# Recognizing a helical surface on a Bacillota histidine kinase

The surface covered by this 87-residue minibinder is formed mainly by helices near the two ends of the target chain, a Bacillota histidine kinase or possibly one domain of it. Hydrophobic side chains lie beside small polar ones, with charged groups around them.

Target sequence: MGSQQGDVEASLSTIRRLTDTDFAALAWTDEKNQTVHWRHASGNRNDRFKRIVMRPNKGVAGSVIRSGRPLILKSFTPKSGDDPQDYSILLAENLKSAIIVPLTINERVKGVLLVGCRHLRTFDEQSIELVIDFAEQMGAMIQYSIDHAPT

Starting binder: MIELLKFLIKILEIIMAPIRFILLINLNITFYITRKYGKEMSKEDMELLSFSHRFIANPLNSIMEVLRTIRKKLREKLEEEEEKENQ

The binder's first helix lays L23, L24, L27 and F31 across a patch that includes target T14, L18, F134 and M138. Its second helix is more polar at the interface: H53 and N61 hydrogen-bond to target D7 and T14, while E65, R68 and R71 meet a charged cluster formed by target R17, D20 and D22.

All structures and effects described here are computational predictions, assessed at the interface rather than measured. Each candidate carries mutations in the binder and is compared with the baseline, the best design so far.

## Candidate 1

R20W/N61K/R71V is predicted to destabilize the complex greatly. In the baseline, both arginines form salt bridges with target D20, and N61 hydrogen-bonds to target T14. The candidate cannot be placed reliably, so the loss of these polar links is only a plausible explanation.

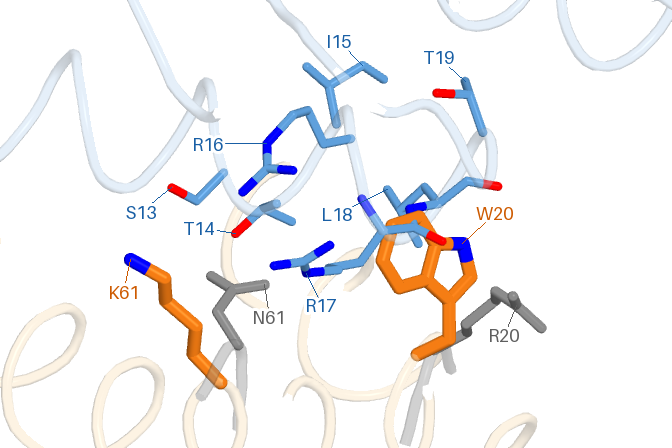
N61K and R20W are overlaid on the baseline pose near target S13, T14, R17 and L18, with old side chains gray, new ones orange and target residues blue. Each close-up shows one of several predicted models, with close polar atoms joined by dashes; the discussion ignores those that don't recur across predictions.

## Candidate 2

H53F/R68Y is expected to reduce affinity. F53 touches target D7, S11 and M141 but cannot make histidine's hydrogen bond to D7. Y68 rests on target R17 and hydrogen-bonds to D22, replacing arginine's salt bridges to D20 and D22. Either exchange could account for the cost.

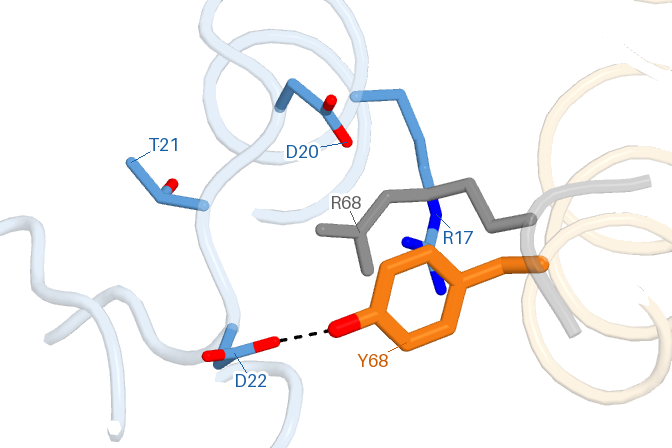
R68Y is shown with target R17, D20, T21 and D22.

## Candidate 3

K39H/A57I/N61Y gives a large predicted loss. Binder K39 and A57 only graze the target, whereas N61 sits against target S13 and T14. Larger side chains at 57 and 61 may crowd that helix, but there is no dependable pose to confirm it.

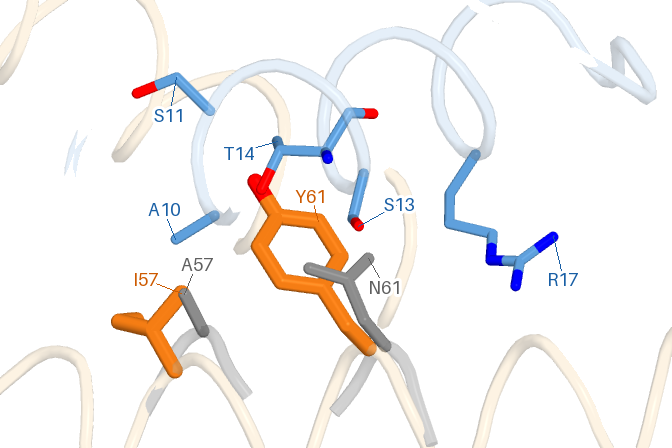
N61Y and A57I are overlaid on the baseline pose beside target A10, S13 and T14.

## Candidate 4

R20M/L23I/L24A is expected to reduce affinity sharply. The original residues together cover target T14, R17 and L18, and R20 pairs with target D20. The mutations remove a charge and reshape this cover, though the new arrangement is too uncertain to interpret.

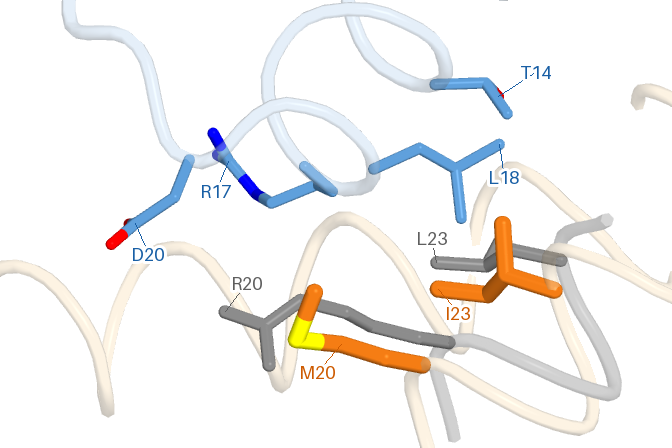
R20M and L23I appear with target T14, R17, L18 and D20.

## Candidate 5

E3F/H53Y/R68E is predicted to destabilize the complex. Y53 hydrogen-bonds to target S11 instead of D7. E68 gains a salt bridge to target R17 but brings negative charge close to D20, which may offset the attraction. Binder position 3 makes no lasting contact in either form.

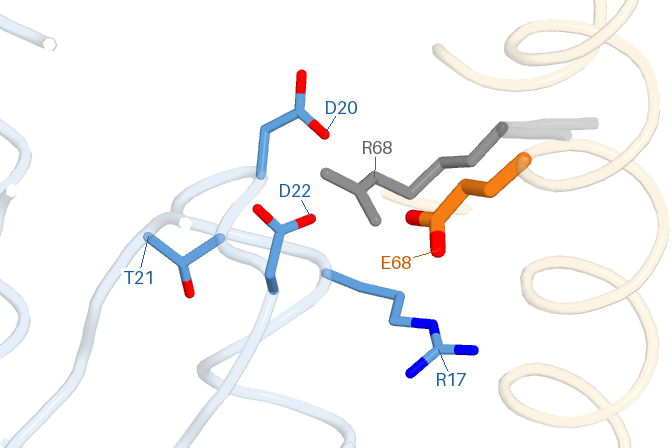
R68E is shown among target R17, D20, T21 and D22.

## Candidate 6

T34V/R68D/E79K leaves predicted affinity about unchanged, and the starting design remains the baseline. V34 adds target A140 to threonine's contact with M141. D68 pairs with target R17 but lies near the acidic D20 and D22, while binder position 79 stays out of the interface. Binder K72 now pairs with target D22, perhaps helping to compensate for the missing arginine.

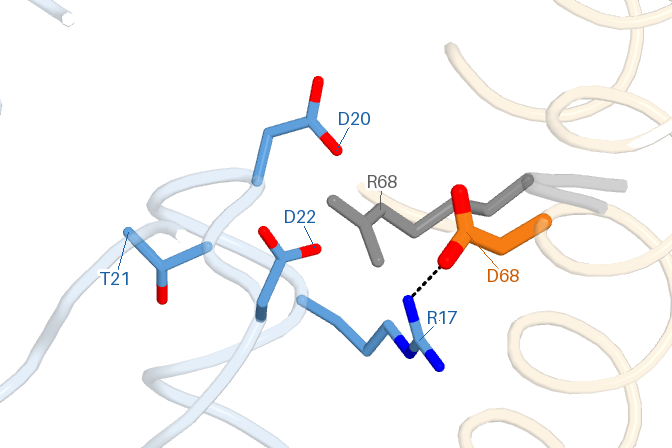
R68D appears beside target R17, D20, T21 and D22.

## Candidate 7

For R35K/E65D, the predicted loss is large. K35 only brushes target Q137, to which arginine hydrogen-bonds, and binder F31 loses contact with target M138. D65 forms salt bridges with target R16 and R17. The shorter reach of lysine is a plausible cause, although neither mutation is tested alone.

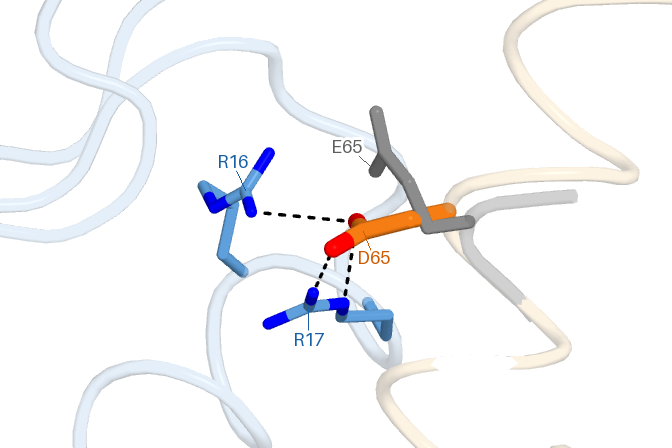
E65D is shown with target R16 and R17.

## Candidate 8

F31H/H53F is predicted to destabilize the complex strongly. The binder shifts, and H31 leaves target F134, Q137 and M138 for D133 and E136. F53 again lacks the hydrogen bond to target D7. A polar ring at 31 probably suits the hydrophobic patch less well than phenylalanine does.

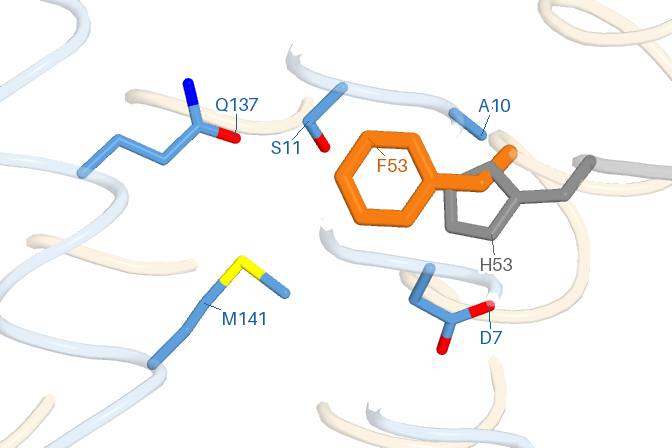
H53F appears with target D7, A10, S11 and M141.

## Candidate 9

R20I/R68H brings a large predicted loss. In a shifted pose, I20 merely skims target L18, while H68 touches target R17 and hydrogen-bonds to D20. Both positions give up their salt bridges to the target's acidic loop, which may leave this end of the binder poorly anchored.

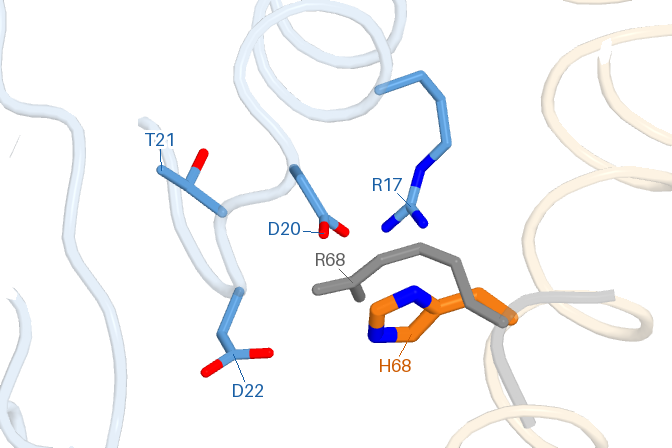
R68H is shown near target R17, D20, T21 and D22.

## Candidate 10

E65D/R68V is expected to enhance affinity, and both mutations enter the baseline. D65 pairs with target R16 as well as R17, glutamate's partner. V68 gives up the salt bridges to target D20 and D22, but lies against R17 without placing a positive charge beside it. Better charge matching around the target arginines is a reasonable explanation. E65D also occurs in the unfavorable candidate 7, so the accompanying mutation appears to matter.

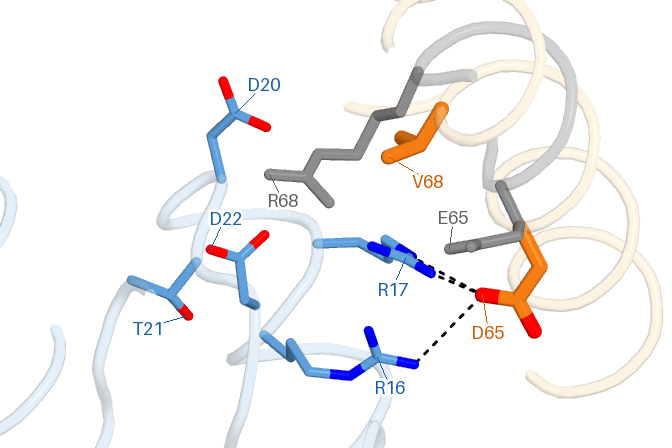
R68V and E65D appear with target R16, R17, D20 and D22.

## Candidate 11

T30H/T34V/K39Y yields a large predicted gain, and all three mutations are carried forward. The old residues make only glancing contact. H30 now hydrogen-bonds to target D7, and Y39 lies against target Y144, D147 and H148, with a hydrogen bond to D147. V34 remains marginal, while binder F31 gains contact with target M138 and M141.

Rings with polar groups can both cover surface and form hydrogen bonds, which probably helps at these underused positions. Their separate contributions are unresolved.

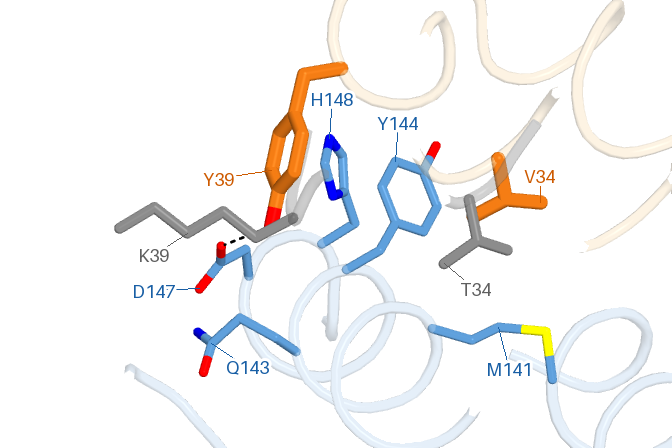
K39Y and T34V are shown near target M141, Y144, D147 and H148, with the old binder overlaid on the new pose.

## Candidate 12

L23K/M46H is expected to reduce affinity relative to the new baseline. K23 retains leucine's contact with target T14, hydrogen-bonds to it and reaches R17. H46 likewise adds a hydrogen bond to methionine's partner, target Y144. However, binder N61 loses its bond to target T14, and the new bonds may not repay the cost of removing water from polar groups.

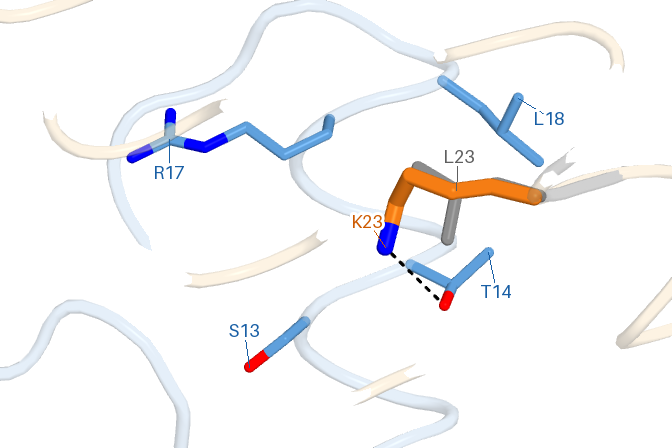
L23K appears with target S13, T14, R17 and L18.

## Candidate 13

L24V/F31S/N61L is predicted to destabilize the complex severely. V24 still touches target L18, but S31 gives up the ring's packing against target F134, Q137, M138 and M141. L61 contacts target S13, T14 and R17 without asparagine's hydrogen bond. Lost hydrophobic burial and lost polar pairing may both contribute.

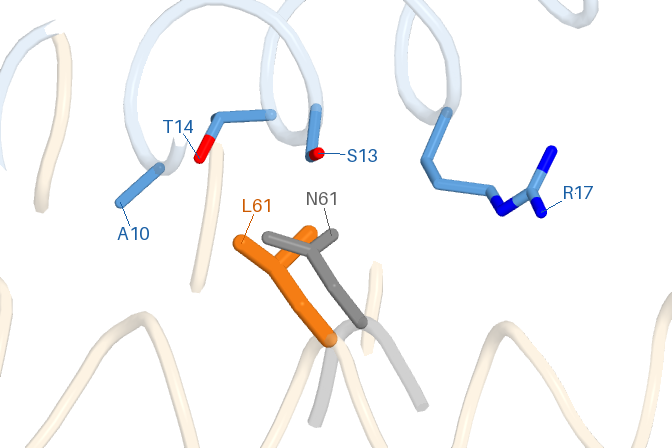
N61L is shown beside target A10, S13, T14 and R17.

## Candidate 14

R20L/S50Q is essentially neutral for predicted affinity and is not retained. L20 loses the salt bridge to target D20 but rests on R17 and L18. Q50 hydrogen-bonds to target S3 and touches Q4 and D7, giving up serine's bond to D7. Arginine at binder position 20 thus seems replaceable here, though Q50 could be masking a cost.

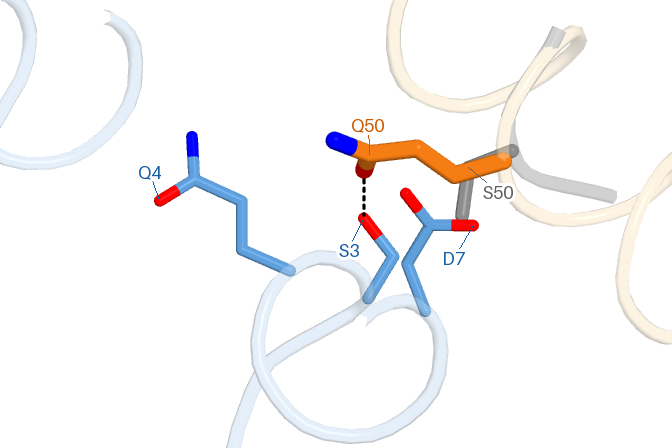
S50Q appears with target S3, Q4 and D7.

## Candidate 15

With L23D/N61H, a large loss is predicted. D23 contacts the hydrophobic target L18 instead of T14, probably a poor setting for a carboxylate. H61 hydrogen-bonds to target R17, so both positions abandon T14. Farther away, binder Y39 loses its hold on target D147.

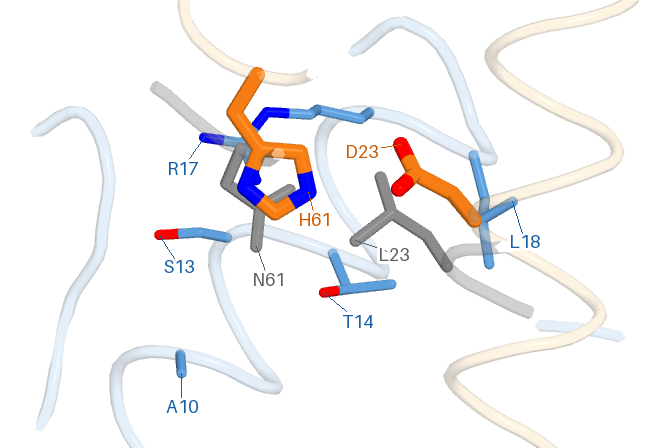
N61H and L23D are shown with target S13, T14, R17 and L18.

## Candidate 16

R20E/L23G/F31P is expected to reduce affinity greatly. No reliable pose emerges, but the chemistry suggests several causes. Glutamate could repel target D20, glycine removes the side chain covering target T14, and proline both removes the ring beside target F134 and tends to disrupt helices.

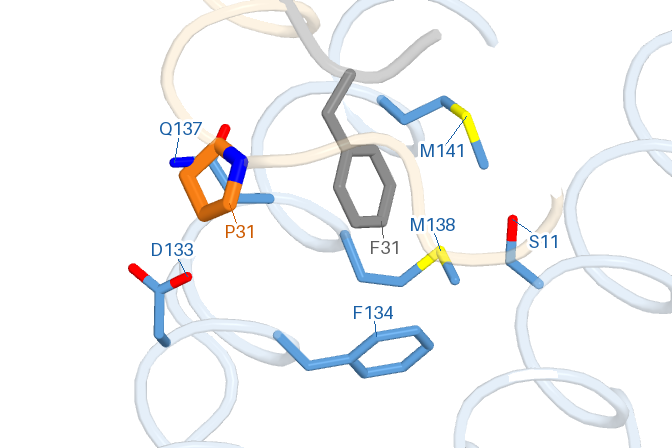
F31P is overlaid on the baseline pose near target F134, Q137, M138 and M141.

## Candidate 17

F31N/D65E produces a large predicted loss. N31 leaves the hydrophobic patch and only grazes target D133 and Q137, while binder R35 loses its hydrogen bond to target Q137. E65 pairs with target R16 but no longer with R17. Both helices therefore appear less well matched to the surface.

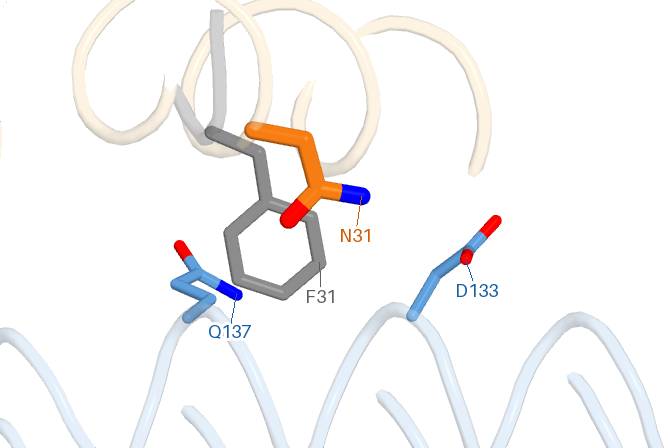
F31N is shown near target D133 and Q137, with the old binder overlaid on the new pose.

## The final design and what the target favors

The best design is candidate 11, which carries T30H/T34V/K39Y/E65D/R68V. It shows a large predicted gain over the start, and its interface is modelled with confidence.

Final binder: MIELLKFLIKILEIIMAPIRFILLINLNIHFYIVRKYGYEMSKEDMELLSFSHRFIANPLNSIMDVLVTIRKKLREKLEEEEEKENQ

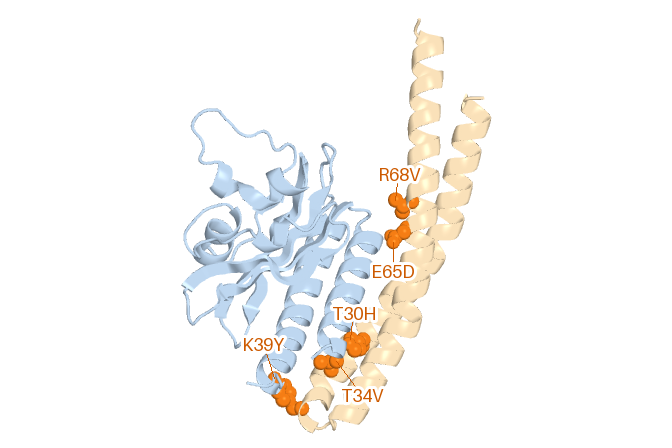
The whole final complex is shown with the target pale blue, the binder pale orange and side chains that differ from the start as orange spheres.

The predictions favor a hydrophobic center on the binder's first helix: F31 against target F134, M138 and M141, and leucines at 23, 24 and 27 over the region around target T14 and L18. Nearby, they favor compact hydrogen-bonding residues, with N61 facing target T14 and H53 facing target D7, along with the longer R35 reaching target Q137.

At the margins, polar rings are favored, H30 toward target D7 and Y39 toward target Y144, D147 and H148, both introduced together with V34. The target's R16 and R17 are best met by an acidic D65 combined with a small nonpolar V68. Binder R20 and R71 pair with target D20, although leucine at 20 is tolerated alongside Q50.

The predictions argue against polar residues or proline at binder position 31, bulkier residues at 61, charge at 23, and phenylalanine or tyrosine at 53. Because every candidate combines mutations, these preferences are inferred from recurring patterns rather than from isolated effects.